# Reading a Strand-Rich Surface: Questions on a Designed Binder

How does a small helical protein hold on to a surface built mostly from β-strands? The target is a ketosteroid isomerase-like protein from Actinomycetes. Its site mixes greasy side chains (Leu5, Ile17, Met36, Leu42, Ile47) with the aromatic Tyr21 and Phe32, and sets charges among them: Arg10 and Arg46 are positive, while Asp13, Asp50 and Asp52 are negative. A binder must bury the first group without leaving the second unanswered.

Target sequence: MSGTLQDAFRDGDRMLIQSIYRGHIVGAPHSFAVPMATVLHLRGHRIVSDTDYYNLADLLRQSGLPPTWTPPKG

The binder has 79 residues. Its helix 2 and helix 3 supply most of the contacts, and a loop between them adds more.

Starting binder sequence: MYSREELKEMAAFFKEFIPDDDLGINFDDEPDEFEFFLFQILAVAYESLIEDPSYSLEDIRDILKEVIKRELRMKKMFQ

Predicted starting complex, target first:
């Protein structure tokens, strides 16, 4: 897994990070590279939430997995 | 955004600023592609917080540790 930072900024108690995440799902025929936006919410000078926004369908399509693919349980 | 040369210098700073051996990051070796990505994120996060006088150095250190832990979880998930 790797990535490329494209942009970042902080607005008050939120930090926003725009990046490309690159990886390979174990067992998948191909790797993926998808844009990801991450919002870190700071409260009491601590990270209280971490929300990642990305296109799962595109990640699966790039990986060569069906759109109904789900991670193995356990 | 920082050049790879700048990130190598900043890795030396982060090694001293975040002296926690339990994190599983090797700051001493030549950075791989994951580590360059991680150091880029740490650098922008640090710069964003150091300008804010309401954040102590200990607050910033703790936040950077959580960022490292997050990226390691992402690496495990997408590896």
């Amino acid at each position: 897994m790797s990535g490329t930072l494209q942009d970042a900024f902080r607005d008050g108690d939120r930090m926003l990070i725009q990046s490309i995440y690159r990886g390979h799902i174990v067992g998948a025929p191909h790797s993926f590279a998808v844009p990801m936006a991450t919002v870190l919410h700071l409260r009491g000078h601590r990270i209280v939430s971490d929300t990642d926004y990305y296109n799962l369908a595109d990640l699966l399509r790039q990986s060569g997995l069906p759109p109904t693919w789900t991670p193995p349980k356990g | 955004m920082y050049s790879r040369e700048e990130l190598k210098e900043m890795a030396a700073f982060f090694k001293e600023f975040i002296p926690d051996d339990d994190l599983g990051i090797n700051f001493d070796d030549e950075p791989d592609e994951f580590e360059f990505f991680l150091f880029q994120i740490l650098a922008v996060a640090y710069e964003s917080l150091i300008e804010d006088p309401s954040y102590s150095l200990e607050d910033i250190r703790d936040i950077l540790k959580e960022v490292i832990k997050r990226e390691l979880r992402m690496k495990k998930m997408f590896q």

Structures here are computed models, and every verdict on binding rests on a score predicted for the interface, not on a measurement. Each variant is compared with the parent, the best design so far, and replaces it only if predicted to bind better.

## 1. Glu33Leu and Phe78Leu

What would you expect Glu33Leu (helix 2) together with Phe78Leu (near the end of helix 3) to do to the strength of binding, if anything?

Prediction: probably weaken it, by a large margin; the parent stays. Phe78 lies against the target's Phe32, Met36 and Leu59, and its backbone bonds to that of His24. Leu78 only comes near Tyr54 and Pro71, and the whole pose shifts, leaving binder Glu71 close to the like-charged Asp50 and Asp52. Leucine is probably too small to replace the ring, though Glu33Leu may contribute.

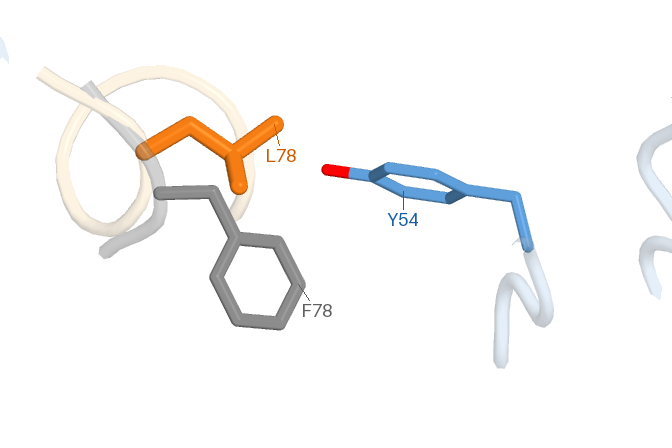
Phe78Leu near the target's Tyr54, with the old side chain gray, the new one orange and the target's residues blue. In every panel, a dashed line is a polar contact in that particular model; the description keeps to bonds found in a majority of the models.

## 2. Lys75Glu and Phe78Met

Is binding to the target enhanced by the variant carrying Lys75Glu and Phe78Met, both on helix 3?

Prediction: no, greatly diminished; the parent stays. Residue 75 touches the target's Met1 before and after. Met78 reaches Met1, Tyr21 and Phe32, but loses Met36, Leu59 and the backbone bond to His24. A flexible chain is perhaps a poor stand-in for a flat ring here, but the charge reversal at 75 came along with it.

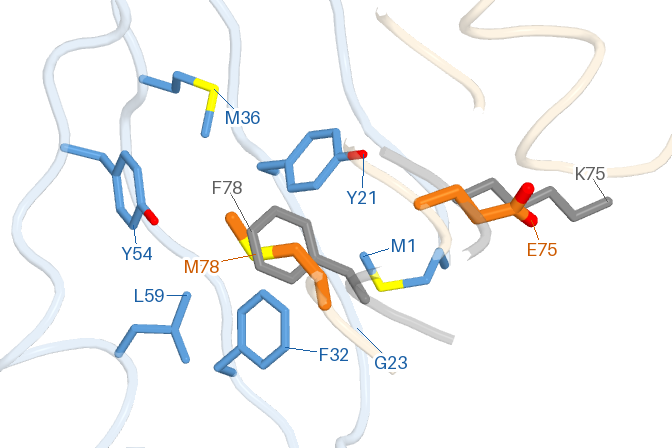
Phe78Met and Lys75Glu beside the target's Met1, Tyr21, Phe32, Met36 and Leu59.

## 3. Tyr55Leu

Rank Tyr55Leu, in the loop before helix 3, against the parent: which is expected to bind more strongly?

Prediction: the parent, by far, and it stays. Tyr55 rests on the target's His45. With leucine, the model no longer settles on a trustworthy arrangement, so there are no new contacts to read. The loss of an aromatic, partly polar side chain beside His45 is a plausible reason.

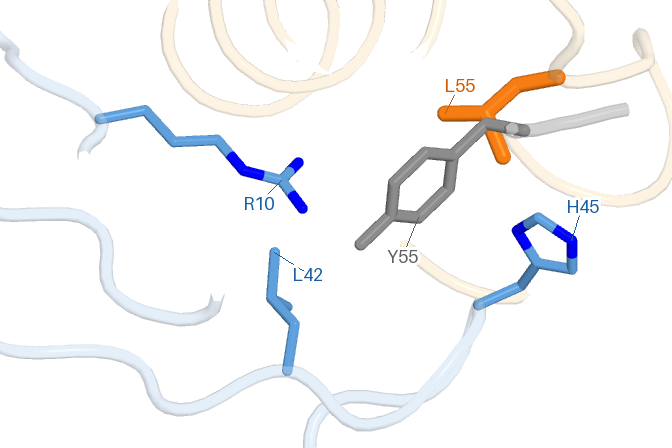
Tyr55Leu near the target's Arg10, Leu42 and His45.

## 4. Glu71Ala and Lys75Ser

What would Glu71Ala and Lys75Ser, one helical turn apart on helix 3, probably do to binding?

Prediction: weaken it greatly; the parent stays. Glu71 hydrogen-bonds to the target's Tyr21, which Ala71 cannot do, and binder Arg70 loses its own bond to Tyr21 as well. Ser75 still touches Met1. The lost polar contacts to Tyr21 may explain the drop, but the two mutations are not separated.

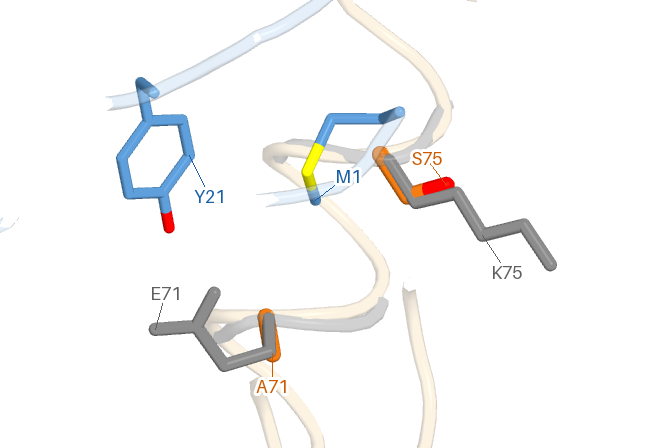
Lys75Ser and Glu71Ala beside the target's Met1 and Tyr21.

## 5. Tyr55Val and Glu71Tyr

Does the variant with Tyr55Val in the loop and Glu71Tyr on helix 3 bind the target better?

Prediction: no, far worse; the parent stays. Val55 makes no lasting contact with the target, where Tyr55 covered His45. Tyr71 lies against the target's Tyr21 but gives up Glu71's hydrogen bond. Valine is probably too short at 55; how much Glu71Tyr adds is unknown.

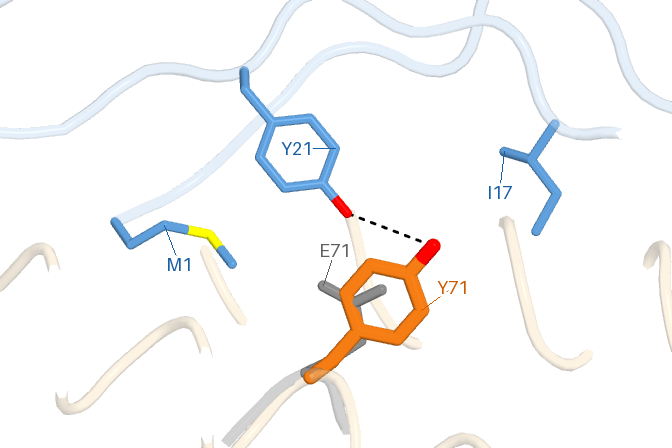
Glu71Tyr near the target's Met1, Ile17 and Tyr21.

## 6. Phe34Val

Phe34Val, at the start of helix 2, or the parent: which comes out as the stronger binder?

Prediction: the parent, by a wide margin, and it stays. Phe34 covers the target's Met1. With Val34 the model gives no dependable placement. Valine offers much less surface to Met1, which may be why, although one lost contact seems little to account for so large a fall.

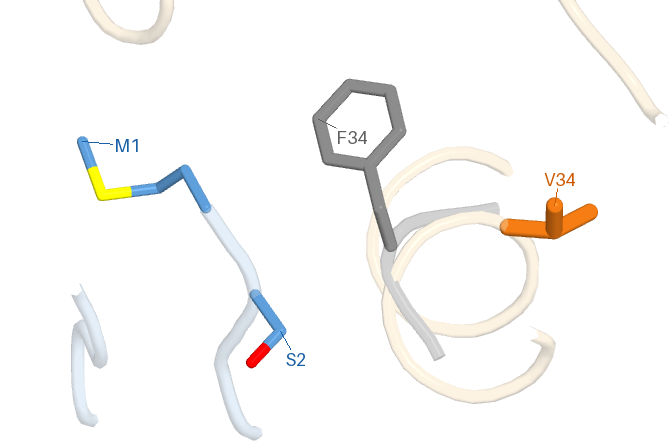
Phe34Val beside the target's Met1 and Ser2.

## 7. Ser54Lys

What would you expect Ser54Lys, in the loop before helix 3, to do to the strength of binding?

Prediction: strengthen it; this variant becomes the parent. Ser54 uses its backbone to hydrogen-bond His45. Lys54 gives that up and forms a salt bridge with the target's Asp13. Nearby, binder Asp62 now bonds to His45, and Ile63 moves from Ile47 to Leu42. Pairing a positive side chain with Asp13 is the likely gain.

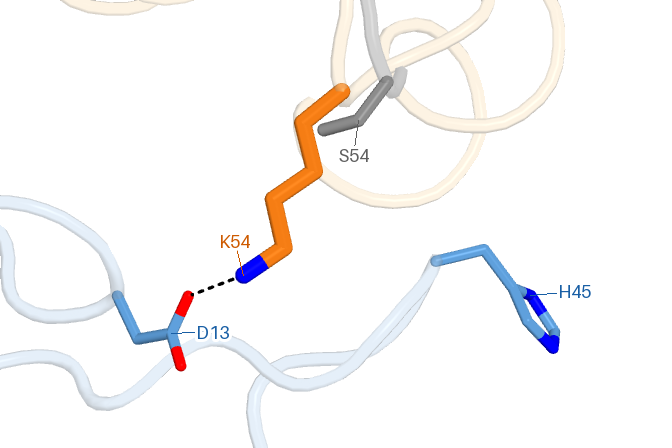
Ser54Lys near the target's Asp13 and His45.

## 8. Ile41Lys and Asp59Leu

Is binding enhanced by Ile41Lys, in the middle of helix 2, with Asp59Leu, at the start of helix 3?

Prediction: no, strongly diminished; the parent stays. Lys41 actually gains contacts, lying against Leu5 and Ile17 and bonding to Tyr21. Leu59 covers His45 and Arg46, but binder Asp62 loses its hold on His45. Placing a charge among greasy residues may be costly, yet the contacts alone do not explain the size of the fall.

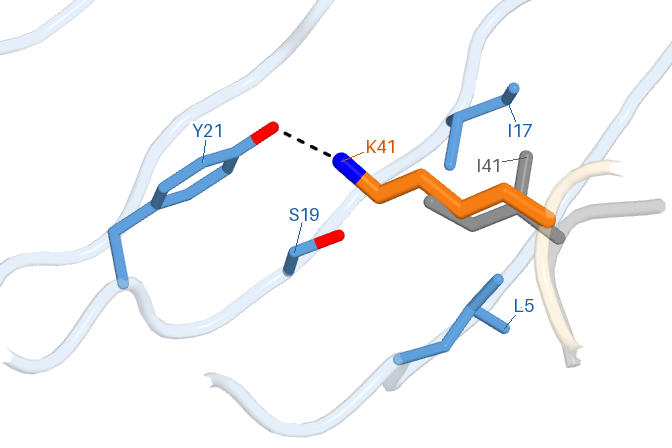
Ile41Lys among the target's Leu5, Ile17, Ser19 and Tyr21.

## 9. Phe37Gln and Phe78Val

Rank the variant with Phe37Gln (helix 2) and Phe78Val (helix 3) against the parent: which should hold the target more tightly?

Prediction: the parent, by far, and it stays. Phe37 spans the target's Ser2, Gly3, Thr4, Ser19 and Tyr21; Gln37 makes only glancing contacts. Val78 has no lasting contact, and the pose shifts. Two aromatic anchors are removed at once, so the likely cause is lost greasy surface, shared in unknown proportion.

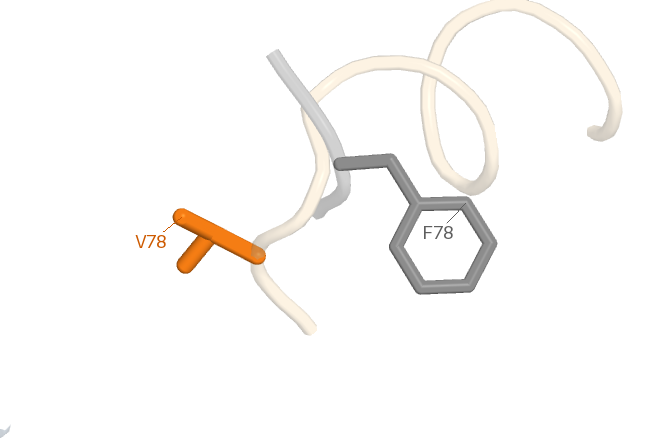
Phe78Val, with no target residue close enough to be drawn.

## 10. Glu66Ala

What would Glu66Ala, midway along helix 3, be expected to do to binding?

Prediction: probably nothing much; the parent stays. Glu66 forms a salt bridge with the target's Arg46 and hydrogen-bonds to the backbone of Ile47. Ala66 loses both, keeping only its contact with Ile47. The polar links of Glu66 apparently count for little in the prediction.

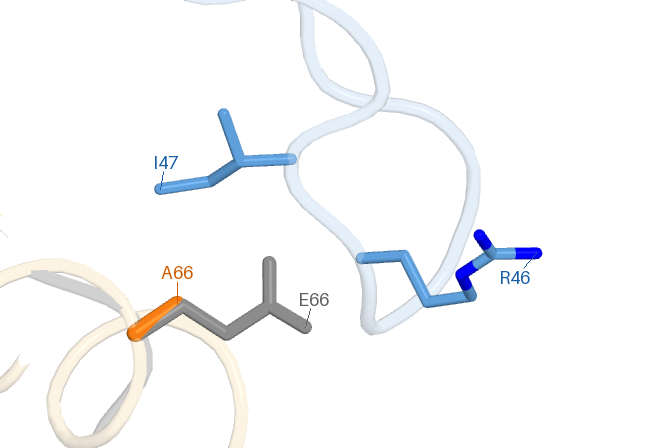
Glu66Ala beside the target's Arg46 and Ile47.

## 11. Phe37Leu and Tyr55Asp

Does the variant combining Phe37Leu on helix 2 with Tyr55Asp in the loop improve binding?

Prediction: no, it is far weaker; the parent stays. In this parent, Tyr55 hydrogen-bonds to Asp13 and lies on Leu42. The model cannot place either new side chain reliably. Asp55 would put a negative charge near the negative Asp13, a plausible penalty, while Leu37 loses an aromatic ring.

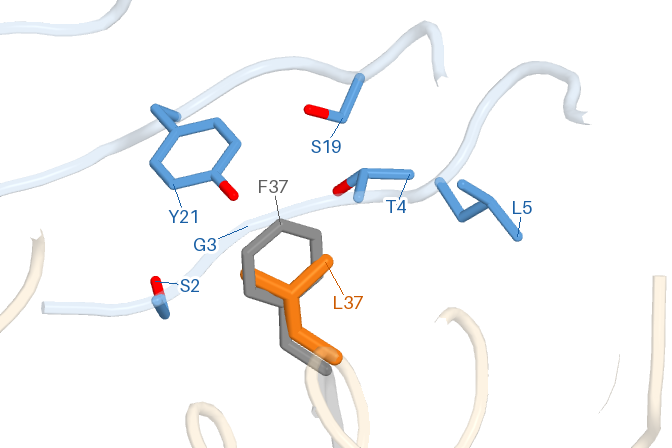
Phe37Leu near the target's Ser2, Gly3, Thr4, Leu5, Ser19 and Tyr21.

## 12. Ile41Leu and Tyr55Leu

Ile41Leu on helix 2 plus Tyr55Leu in the loop, or the parent: which is predicted to bind more strongly?

Prediction: the parent, by far, and it stays. Leu41 sits well against Ile17. Leu55, however, loses the bond to Asp13 and the contact with Leu42, and binder Ser48 drops its hydrogen bonds to Arg10. Since leucine at 55 also did badly alone in the earlier parent, it is the likelier culprit, though not a proven one.

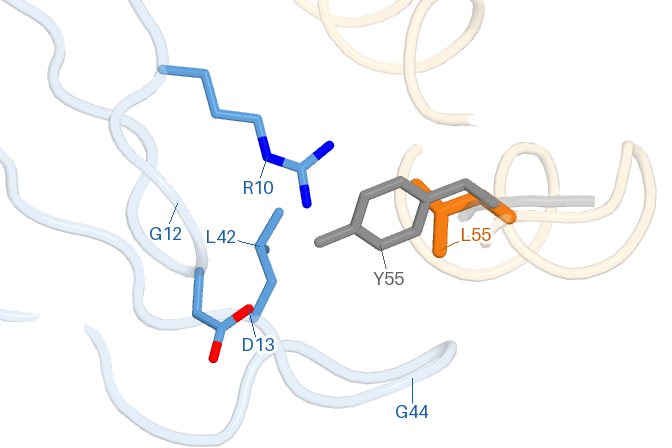
Tyr55Leu near the target's Arg10, Gly12, Asp13, Leu42 and Gly44.

## 13. Ile63Thr

How would Ile63Thr, on helix 3, probably affect the strength of binding?

Prediction: weaken it plainly; the parent stays. Ile63 lies against the target's Leu42 and His45. Thr63 only grazes that region, and binder Tyr55, Asp62 and Glu66 each lose a contact nearby. Threonine is smaller in greasy surface and more polar, which probably suits Leu42 less well.

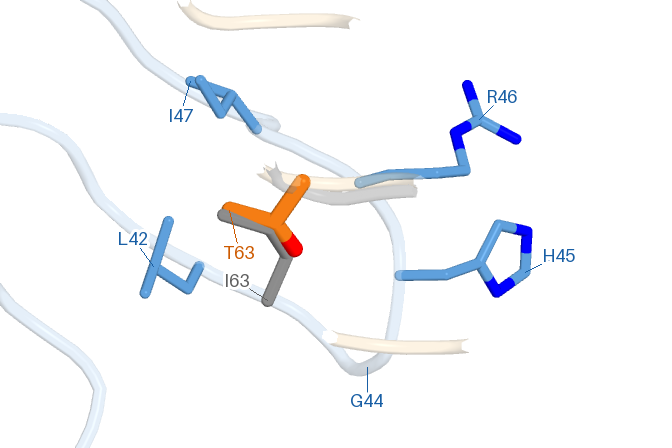
Ile63Thr near the target's Leu42, Gly44, His45, Arg46 and Ile47.

## 14. Val44Ile and Ser48Trp

Is binding enhanced by Val44Ile and Ser48Trp, neighbors one turn apart on helix 2?

Prediction: no, diminished; the parent stays. Ile44 keeps Val44's contacts with Leu5 and Ala8. Trp48 covers Ala8, Phe9, Arg10 and Met15, but loses the side-chain hydrogen bond to Arg10, and binder Lys54 ends up near that like-charged arginine. The bulk of tryptophan may disturb its neighbors: more contact is not always better.

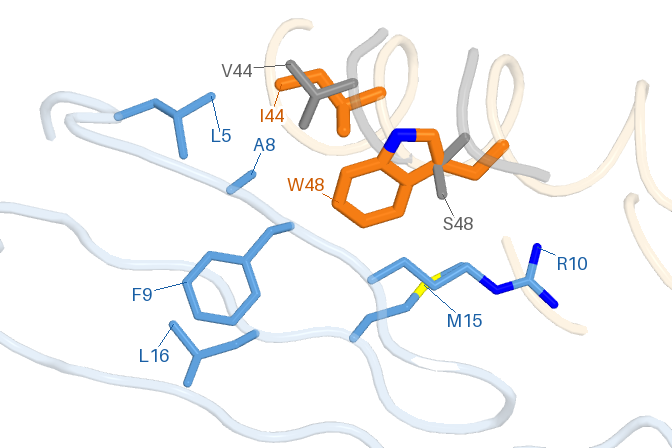
Ser48Trp and Val44Ile near the target's Leu5, Ala8, Phe9, Arg10 and Met15.

## 15. Phe37Leu and Glu66Ile

Rank Phe37Leu (helix 2) with Glu66Ile (helix 3) against the parent: which looks stronger?

Prediction: the parent, by a large margin, and it stays. Leu37 keeps Gly3 and Tyr21 but loses Ser2, Thr4 and Ser19. Ile66 touches only Ile47, and Asp62 lets go of His45. The smaller side chain at 37 is a reasonable suspect, but Glu66Ile is not cleared.

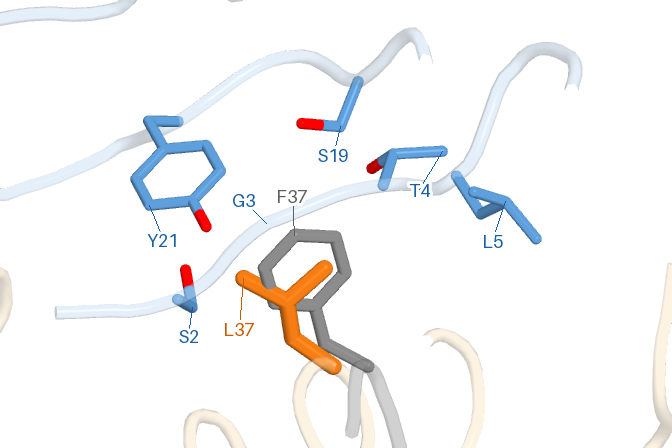
Phe37Leu near the target's Ser2, Gly3, Thr4, Ser19 and Tyr21.

## 16. Ser48Asp

What would you expect Ser48Asp, on helix 2, to do to binding?

Prediction: probably nothing of note; the parent stays. Ser48 hydrogen-bonds to the target's Arg10 through both backbone and side chain. Asp48 replaces those bonds with a salt bridge. One polar partner for Arg10 seems to serve about as well as the other.

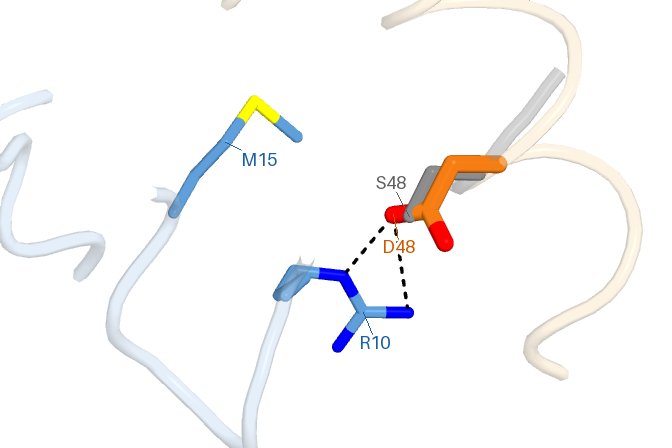
Ser48Asp beside the target's Arg10 and Met15.

## 17. Ile63Tyr and Gln79Met

Does the variant with Ile63Tyr on helix 3 and Gln79Met at the binder's last residue bind better?

Prediction: no, worse; the parent stays. Tyr63 keeps Leu42 and His45, adds Arg46, and bonds to the backbone of Arg43 and His45. But Met79 loses a backbone bond to Met1, and Phe78 loses its own to His24. Those losses at the chain end may outweigh the gains, though the mutations are not separated.

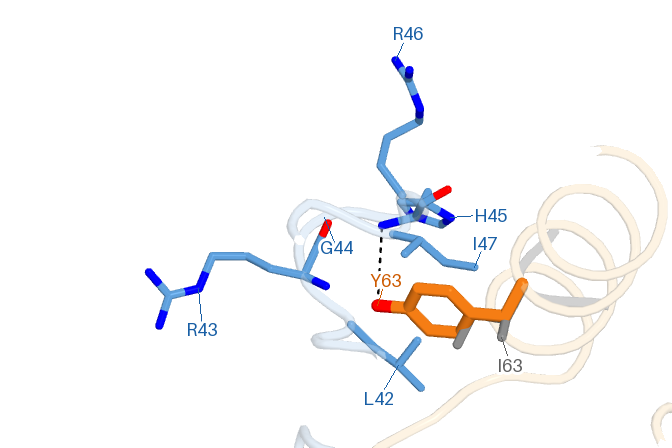
Ile63Tyr near the target's Leu42, Arg43, His45, Arg46 and Ile47.

## 18. Ala45Ile and Glu66Gln

Ala45Ile on helix 2 with Glu66Gln on helix 3, or the parent: which should bind more strongly?

Prediction: the variant, which becomes the new parent. Ile45 keeps Met15 and adds Ile17. Gln66 gives up the salt bridge with Arg46 but bonds to the backbone of both His45 and Ile47. Extra greasy surface at 45 is one likely source of the gain, but the credit belongs to the pair.

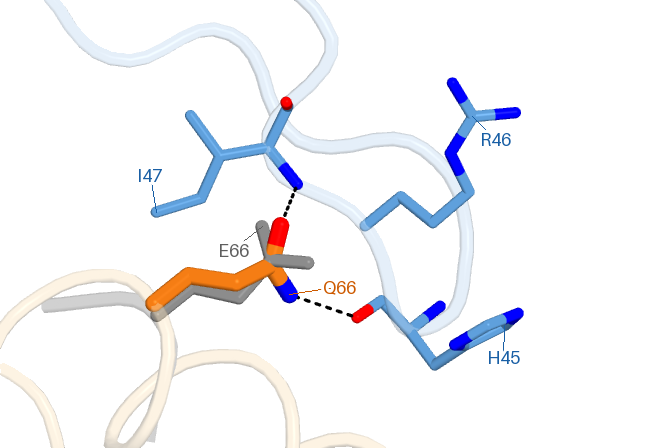
Glu66Gln near the target's His45, Arg46 and Ile47.

## 19. Glu33Asp

What would Glu33Asp, near the start of helix 2, probably do to the strength of binding?

Prediction: next to nothing; the parent stays. Both side chains make only slight contact with the target's Ser2, and they carry the same charge. A small change at the edge of the interface gives the model little to respond to.

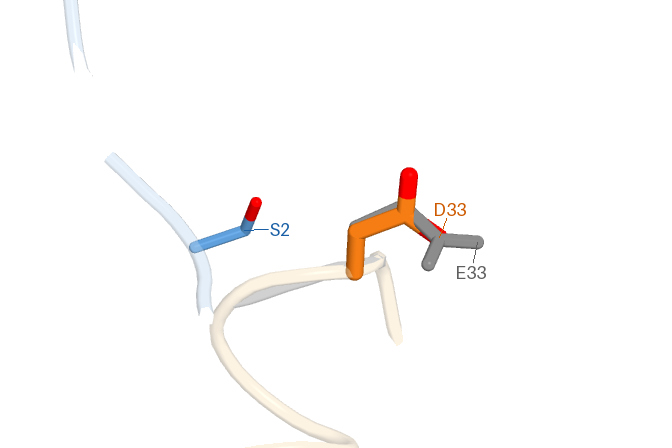
Glu33Asp beside the target's Ser2.

## What does this target want from a binder?

The best design is the parent left standing after Glu33Asp. It carries Ser54Lys, Ala45Ile and Glu66Gln, and is predicted to bind better than the starting design.

Final binder sequence: MYSREELKEMAAFFKEFIPDDDLGINFDDEPDEFEFFLFQILAVIYESLIEDPKYSLEDIRDILKQVIKRELRMKKMFQ

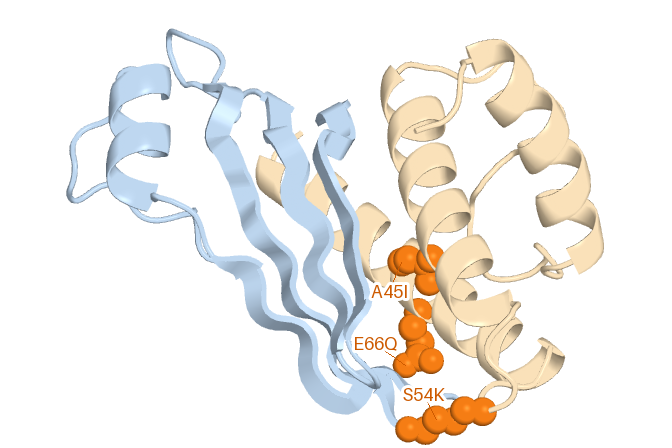
The whole final complex, with the target pale blue, the binder pale orange and the side chains that differ from the start as orange spheres.

The predictions favor large aromatic side chains at three helix positions. Phe34 covers Met1, and valine there, tested alone, does badly. Phe37 and Phe78 cover the ground around Tyr21, and every smaller or polar replacement fares far worse, though always alongside another mutation. In the loop, Tyr55 is best kept: leucine fails alone, and valine, aspartate and a second leucine fail in company.

Position 63 favors a greasy side chain against Leu42; threonine weakens binding, while tyrosine's part is unclear. At 45, isoleucine looks helpful beside Met15 and Ile17, with its share of the credit unsettled.

Charge matters locally. Lysine at 54 suits Asp13, the clearest single gain. Serine or aspartate at 48 serves Arg10 equally well, whereas tryptophan came with a loss. Position 66 tolerates alanine, and glutamine was part of an improvement. Glu71 is worth keeping for Tyr21, though its replacements were never tested alone. Arg70, facing Asp50 and Asp52, and Asp52 of the binder, facing Arg10, make sensible charge pairs that no variant tests.

What should be avoided? Trimming the aromatic anchors, above all, and judging a mutation by its number of contacts alone.